# Mutating an antibody Fv against a Haliscomenobacter glyoxalase family protein

Target, a glyoxalase family protein from Haliscomenobacter: MRDQQLLTIRPELQLDTTSSTPAETFQNQTLRQVLKFQHDLLVAAFRSYIRKRHGVYKALSEKGKLDWISSSLQKDQQLRQLMAGMVIGQFTGAEWEQFAANEPEYLRRLITMLIQRLQTAAEELS

Starting Fv: VH: EVQLVQSGAEVKKPGESLKISCKGSGYYFTVYNIGWVRQMPGKGLEWMGIISTLDSYTRYSPSFQGQVTISADKSITTAYLQWSSLKASDTAMYYCARTGFPVENYDLLLWGQGTLVTVSS VL: DIVMTQTPLSSPVTLGQPASISCRSSQSLVEGDGDILLSWLQQRPGQPPRLLIYEGSKRKSGVPDRFSGSGAGTDFTLKISRVEAEDVGVYYCMQSYAFPLTFGGGTKVEIK

Structure prediction before any mutation:
Amino acid sequence: MRDQQLLTIRPELQLDTTSSTPAETFQNQTLRQVLKFQHDLLVAAFRSYIRKRHGVYKALSEKGKLDWISSSLQKDQQLRQLMAGMVIGQFTGAEWEQFAANEPEYLRRLITMLIQRLQTAAEELS
Amino acid sequence: EVQLVQSGAEVKKPGESLKISCKGSGYYFTVYNIGWVRQMPGKGLEWMGIISTLDSYTRYSPSFQGQVTISADKSITTAYLQWSSLKASDTAMYYCARTGFPVENYDLLLWGQGTLVTVSS
Amino acid sequence: DIVMTQTPLSSPVTLGQPASISCRSSQSLVEGDGDILLSWLQQRPGQPPRLLIYEGSKRKSGVPDRFSGSGAGTDFTLKISRVEAEDVGVYYCMQSYAFPLTFGGGTKVEIK
Repeated sequence: MRDQQLLTIRPELQLDTTSSTPAETFQNQTLRQVLKFQHDLLVAAFRSYIRKRHGVYKALSEKGKLDWISSSLQKDQQLRQLMAGMVIGQFTGAEWEQFAANEPEYLRRLITMLIQRLQTAAEELS
Repeated sequence: EVQLVQSGAEVKKPGESLKISCKGSGYYFTVYNIGWVRQMPGKGLEWMGIISTLDSYTRYSPSFQGQVTISADKSITTAYLQWSSLKASDTAMYYCARTGFPVENYDLLLWGQGTLVTVSS
Repeated sequence: DIVMTQTPLSSPVTLGQPASISCRSSQSLVEGDGDILLSWLQQRPGQPPRLLIYEGSKRKSGVPDRFSGSGAGTDFTLKISRVEAEDVGVYYCMQSYAFPLTFGGGTKVEIK
């Protein structure tokens, strides 16, 4: 029931995986879909994180803001766990099993994709 | 200005190795990914693969898997395409291209000037 | 692999007249949220490709408004409302819906 309802509301991707590793397949079929679906909420959560830091982000140069986004997600465990959880929470049971089977690799993929997504959407964070 | 500047033309013999480069400037290198595209003489465009410049994760077209190596050095904002043993059939123009927003859409927004590679006996 | 089929192969056009280029994909390029993962590239003689249109119909900044993209599902069109001498070159469609990224075979636009 839950899994079917989730798949109904998420973007549907049809990808050719004949040349892809399991990690490439998971990134393109699961992570890309969920990151696109969760985009607005991920931006909202990061904007809330910025607000709690009383103008530090706002005072940074454009390059400084990009560095700050990357550093925050790489070094702040609470932020990383919150935002990773917002993505993982949209997985089906089967997707969770794939993730859990190689969690260190897939989490690294997720965090890299999340950092780049927020950096390219930096105008939405202002 | 935002640009990709590729290394110069190469003339090589079959069996030789080669590494060509693509330097990104005017933007923050690890925010966007770099893909490589081949254009054989008088032919169309072929996607070879793409690298995530933040963590070096690389994806190849099936036609090029095991034939080339794509890499990047973020400390000097440079992506690379390399062959361990060139063939005459590798004679082509090679382009690097950078993604746009969102990165996951893989739009090839910005293109380098190209590197002509000629492989002949 | 998603096959991209372009027609015509060559489009000789009188200066100032319209040109229309067709691209057909072997499967839908439309995501569930409506995003269209289809781009149009222009390659002038002796030059690298450049992006004209992304997401099916969005013009890249600096591209003249005589270029327009349209289409849905599997059928896409690039139109040039009034061809100018600088528009001579080869036009490619490209899909980024799935790996490997694939291109159409190209359409040569030339002045007759």

Numbering is sequential along each chain. Binder residues are marked heavy or light, and all others belong to the target. All structures and binding outcomes were computed, and none was measured.

## The site

The site was mostly helical. The heavy chain covered a stretch from R108 to A121 and reached E24, K63, L66 and D67. The light chain lay along the loop from E12 to L15 and faced the basic pair R32 and K36. Each trial was compared with the baseline, the best design up to that point.

## Trial 1: heavy N33D + heavy Y57F + light F99L

Heavy N33 hydrogen-bonded to Q116, heavy Y57 bonded to the E24 backbone and touched Q27 and R109, and light F99 rested on N28.

The combination was a large loss for predicted binding. No reliable pose emerged, so contacts could not identify the harmful mutation.

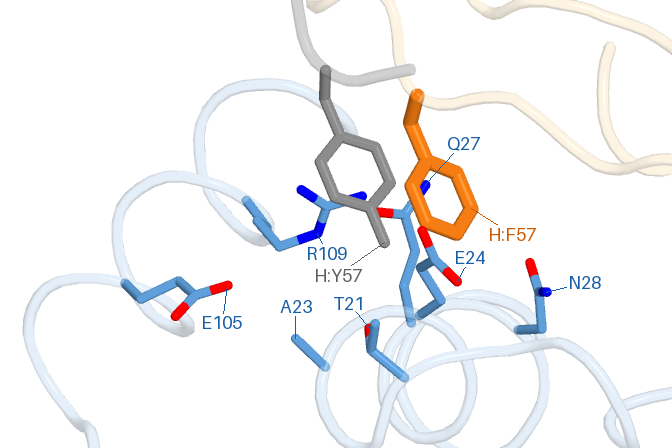
Heavy Y57F near E24, Q27 and R109, with the old side chain gray, the new one orange and target residues blue. Throughout, dashed lines are the polar contacts of just the one model drawn; the text follows the consensus of the predictions, so the two can differ.

## Trial 2: heavy R59K

Heavy R59 lay against E24. With lysine in its place, predicted binding went down sharply, and the complex could not be modelled with confidence. Since the charge was preserved, positive charge alone apparently did not satisfy this position.

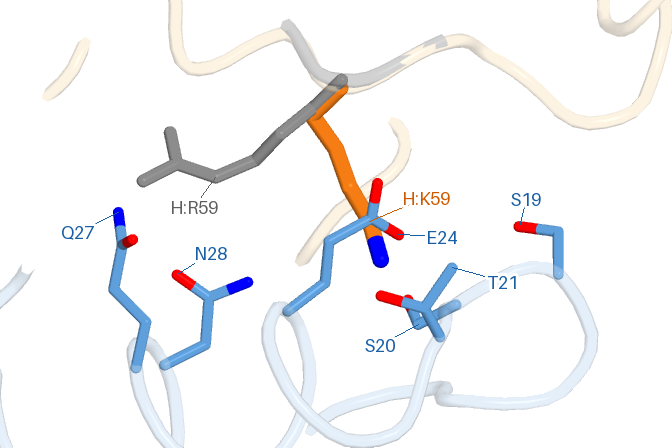
Heavy R59K laid onto the baseline pose, near S19 and E24.

## Trial 3: heavy F101M + heavy Y106A

In CDR-H3, heavy F101 packed against T120 and A121, while heavy Y106 grazed Q27, N28 and R32.

Modelled binding held about steady, and the baseline stayed. Methionine contacted Q116, and alanine had no lasting partner. Changes elsewhere may have cancelled out: K36 lost its hydrogen bond from heavy N105 but gained a salt bridge with light D35.

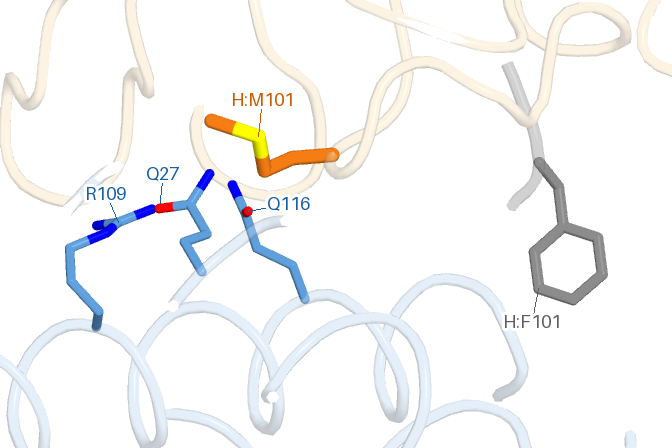
Heavy F101M near Q116, with the old binder laid onto the new pose.

## Trial 4: light E31R + light D35A

In CDR-L1, light E31 formed salt bridges with R32 and K36, and light D35 brushed K36.

The pair rendered the binder far less potent in the prediction, leaving no dependable pose. Removing two acids and placing arginine beside a basic patch probably turned attraction into repulsion.

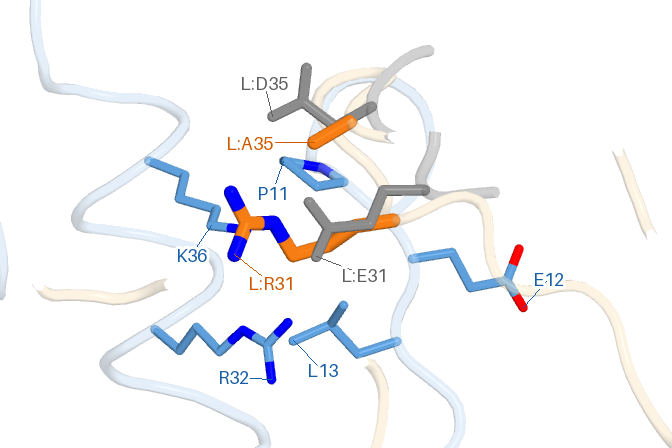
Light E31R + light D35A laid onto the baseline pose, near R32 and K36.

## Trial 5: heavy V31I

Heavy V31, in CDR-H1, sat against Q119 and T120. It was changed to isoleucine, and the computed outcome for binding was an improvement. This variant became the baseline.

Isoleucine kept both contacts, reached L66 and made a backbone hydrogen bond to Q116. Its extra carbon likely filled a hydrophobic gap. Elsewhere, heavy Y106 bonded to Q27 and light D35 paired with K36, although heavy D55 lost its salt bridge to R109.

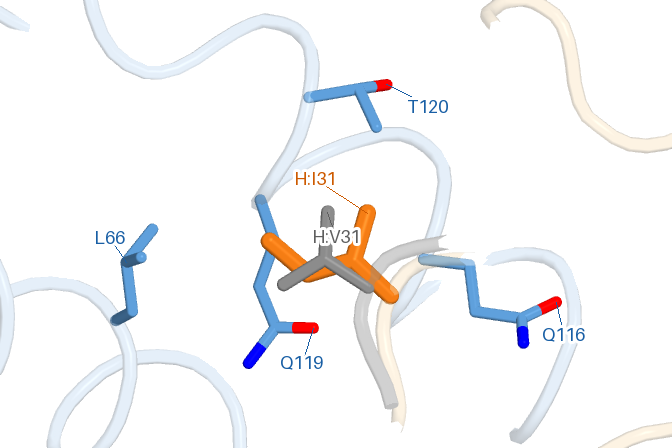
Heavy V31I with L66, Q116, Q119 and T120.

## Trial 6: heavy Y28L + heavy N33Y

Heavy Y28 lay across K63, L66 and D67, hydrogen-bonding to D67, and heavy N33 bonded to Q116.

Relative to the baseline, predicted binding deteriorated greatly, with no trustworthy pose. Leucine lacks tyrosine's hydroxyl, and a ring at heavy 33 may have crowded Q116, but the two effects were not separated.

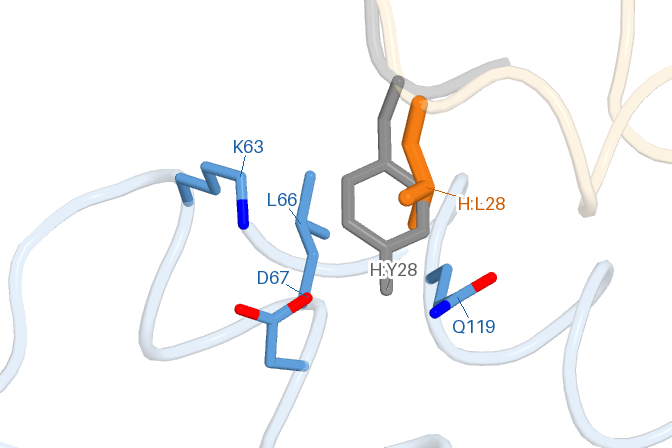
Heavy Y28L laid onto the baseline pose, near K63, L66 and D67.

## Trial 7: heavy Y57F + heavy R59S + heavy V103P

In this baseline, heavy Y57 touched and hydrogen-bonded to R109. Heavy R59 formed a salt bridge with E24 and bonded to the S19 backbone, and heavy V103 contacted Q116.

The set was a large gain for predicted binding, and all three mutations were carried forward. Phenylalanine packed against A23, E24 and R109, serine hydrogen-bonded to E24, and proline stayed on Q116. Heavy D55 regained its bridge to R109. Serine may have made room for the ring while proline stiffened CDR-H3, though no single mutation could be credited. Heavy Y57F had also appeared in trial 1, so a losing combination did not rule out its parts.

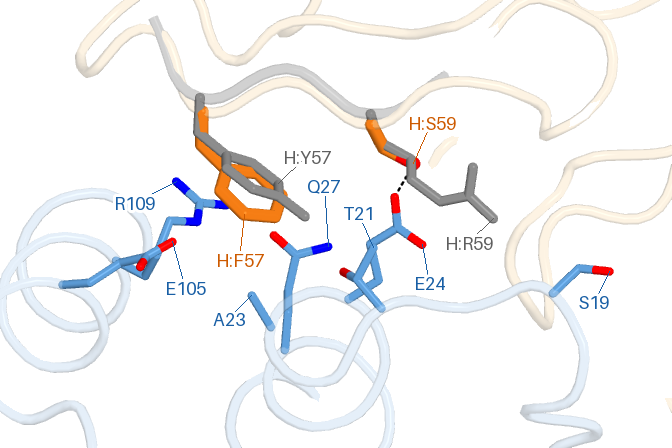
Heavy Y57F + heavy R59S with A23, E24 and R109.

## Trial 8: heavy Y106G + light E31L

Heavy Y106 hydrogen-bonded to Q27, while light E31 paired with R32 and K36 and bonded to Q33.

When both were replaced, expected binding fell steeply. Glycine held no stable contact, leucine only skimmed Q14, and the pose shifted, separating heavy Y28 from D67 and heavy I31 from L66. The lost polar contacts had probably helped orient the whole Fv.

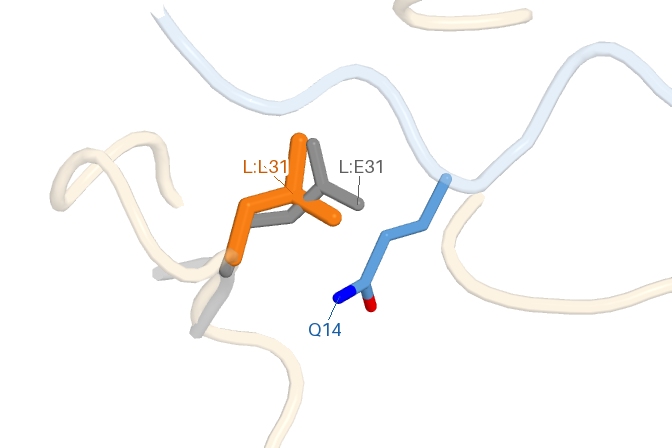
Light E31L near Q14, with the old binder laid onto the new pose.

## Trial 9: heavy F57T + heavy S59H

In CDR-H2, heavy F57 covered A23, E24 and R109, and heavy S59 bonded to E24.

Computed binding held roughly level, and the pair was not adopted. Threonine touched R109 and hydrogen-bonded to R108, while histidine preserved the E24 bond. New polar contacts, including a salt bridge from heavy D55 to R108, may have compensated for the missing ring.

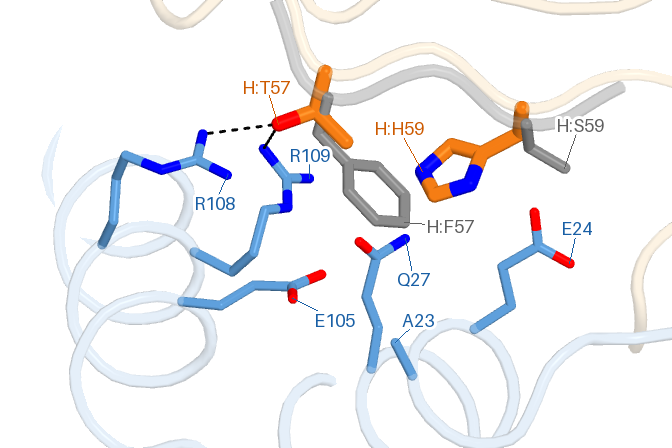
Heavy F57T + heavy S59H with E24, R108 and R109.

## Trial 10: heavy I31Y + heavy P103N

Heavy I31 fitted against L66 and Q119, and heavy P103 against Q116.

These mutations left the binder much weaker in the prediction, without a credible pose. Tyrosine may have been too bulky, or asparagine may have loosened the loop, but no contacts were available to decide.

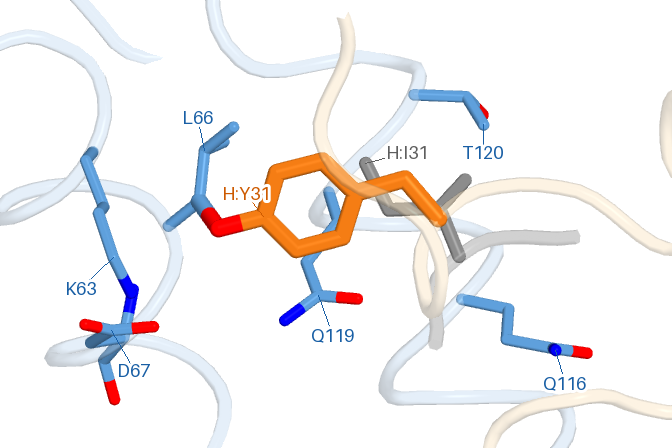
Heavy I31Y with L66, Q116 and Q119.

## Trial 11: heavy L54S + light E31D

Heavy L54 packed against T112 and I115, and light E31 engaged R32, Q33 and K36.

Both side chains were shortened, and the predicted outcome was a steep decline in binding. Serine traded its predecessor's packing for a hydrogen bond to Q116, which lost its bonds to heavy I31 and heavy N33. Aspartate bridged only to K36. Lost hydrophobic contact and shorter reach could both have contributed.

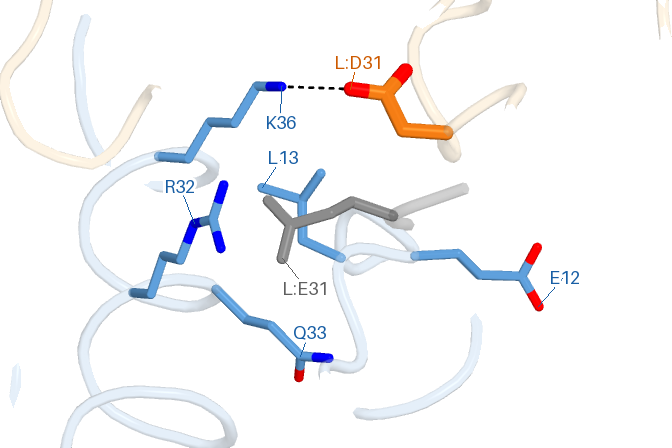
Light E31D with R32, Q33 and K36.

## Trial 12: light E31T + light F99H

Light E31 bridged R32 and K36. Light F99, in CDR-L3, leaned on E24 and made a backbone hydrogen bond to S20.

Against the baseline, modelled binding deteriorated severely, and the pose was uncertain. Threonine's inability to form salt bridges was a plausible cause, though the more polar histidine ring may also have mattered.

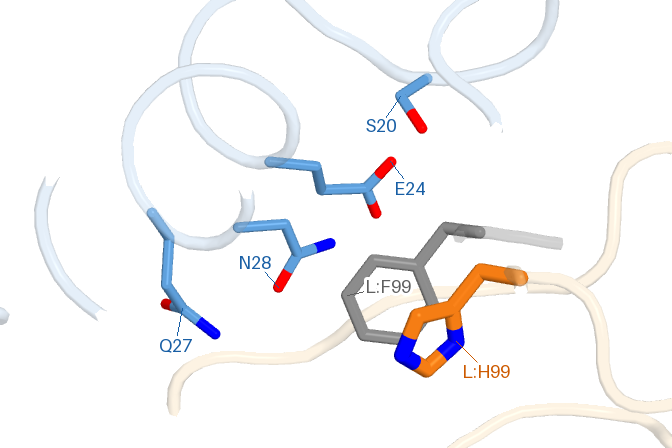
Light F99H with S20, E24, Q27 and N28.

## Trial 13: heavy D55E + light G32D

Heavy D55 touched R108, paired with R109 and hydrogen-bonded to T112. Light G32 made glancing contact with P11, L13 and Q33.

The pair was a loss for predicted binding. Glutamate moved the salt bridge to R108 and gave up the T112 hydrogen bond. The new aspartate contacted P11 and bonded to the E12 backbone, but sat near that residue's negative charge. Repulsion there, or the altered heavy-chain geometry, may have outweighed the added contacts.

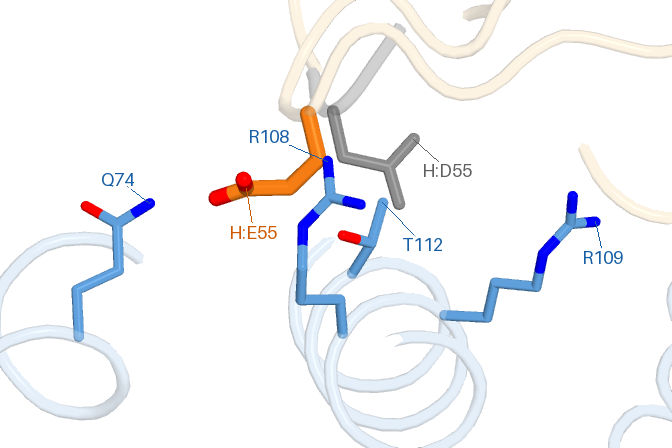
Heavy D55E with R108, R109 and T112.

## Trial 14: heavy F101P + heavy P102Y

Heavy F101 rested on T120, and heavy P102 scarcely reached R117.

The mutations rendered the binder more potent in the prediction and entered the baseline. Proline kept the T120 contact, while tyrosine spread across H39, R117 and T120. Heavy P103 added M113 and R117, and heavy Y106 bonded to N28. Moving the aromatic ring along by one position probably seated the loop better, despite hydrogen bonds lost elsewhere.

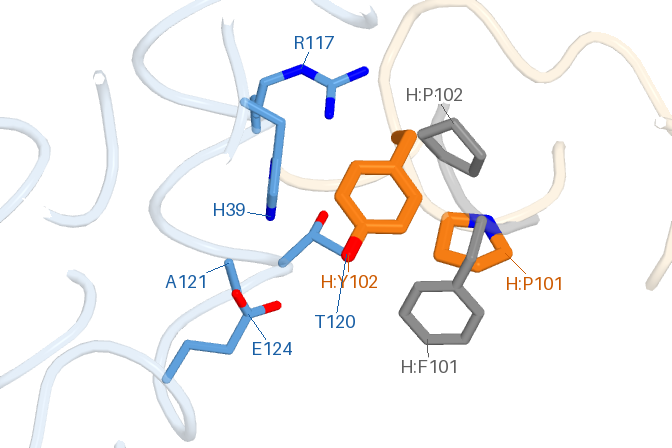
Heavy F101P + heavy P102Y with H39, R117 and T120.

## Trial 15: heavy Y102F

Heavy Y102 lay against H39, R117 and T120. Without its hydroxyl, predicted binding remained essentially unchanged, and tyrosine was retained. Phenylalanine kept the same partners and added a backbone hydrogen bond to T120, suggesting that the ring did the work.

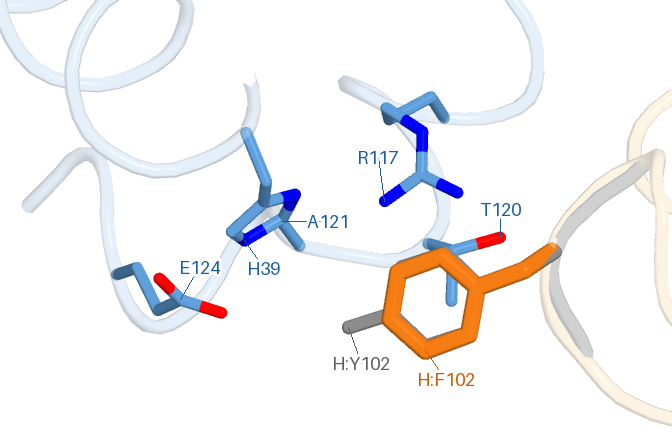
Heavy Y102F with H39, R117 and T120.

## The best design

The trial 14 variant ranked best and was predicted to bind far better than the start, with a confidently modelled interface. It carried heavy V31I + Y57F + R59S + F101P + P102Y + V103P and an unchanged light chain.

Final Fv: VH: EVQLVQSGAEVKKPGESLKISCKGSGYYFTIYNIGWVRQMPGKGLEWMGIISTLDSFTSYSPSFQGQVTISADKSITTAYLQWSSLKASDTAMYYCARTGPYPENYDLLLWGQGTLVTVSS VL: DIVMTQTPLSSPVTLGQPASISCRSSQSLVEGDGDILLSWLQQRPGQPPRLLIYEGSKRKSGVPDRFSGSGAGTDFTLKISRVEAEDVGVYYCMQSYAFPLTFGGGTKVEIK

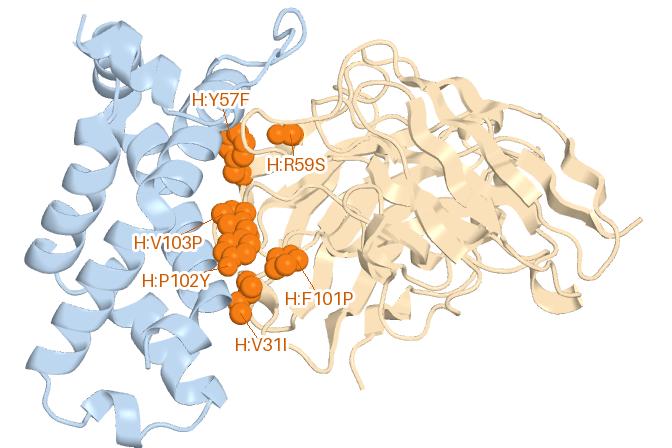
The final complex, with the target pale blue, the binder pale orange and side chains that differ from the start as orange spheres.

## What this target wants from a binder

The predictions favored nonpolar packing along the helix from T112 to T120: isoleucine at heavy 31, leucine at heavy 54, and tyrosine or phenylalanine at heavy 102 between two prolines. The best design also kept heavy Y28 on D67, heavy N33 on Q116, heavy D55 on R109 and T112, and heavy Y106 on Q27 and N28.

Near E24, heavy 57 and 59 accepted phenylalanine with serine or threonine with histidine. At R32 and K36, the predictions favored an acid long enough to reach both, light E31, with light D33 and light D35 also pairing with K36. Every variant that replaced light E31 fared far worse, although each carried a second mutation.

Lysine at heavy 59 was disfavored on its own. Paired mutations argued, less directly, against bulky rings at heavy 31 and 33, a small polar residue at heavy 54, a longer acid at heavy 55 and added negative charge beside E12.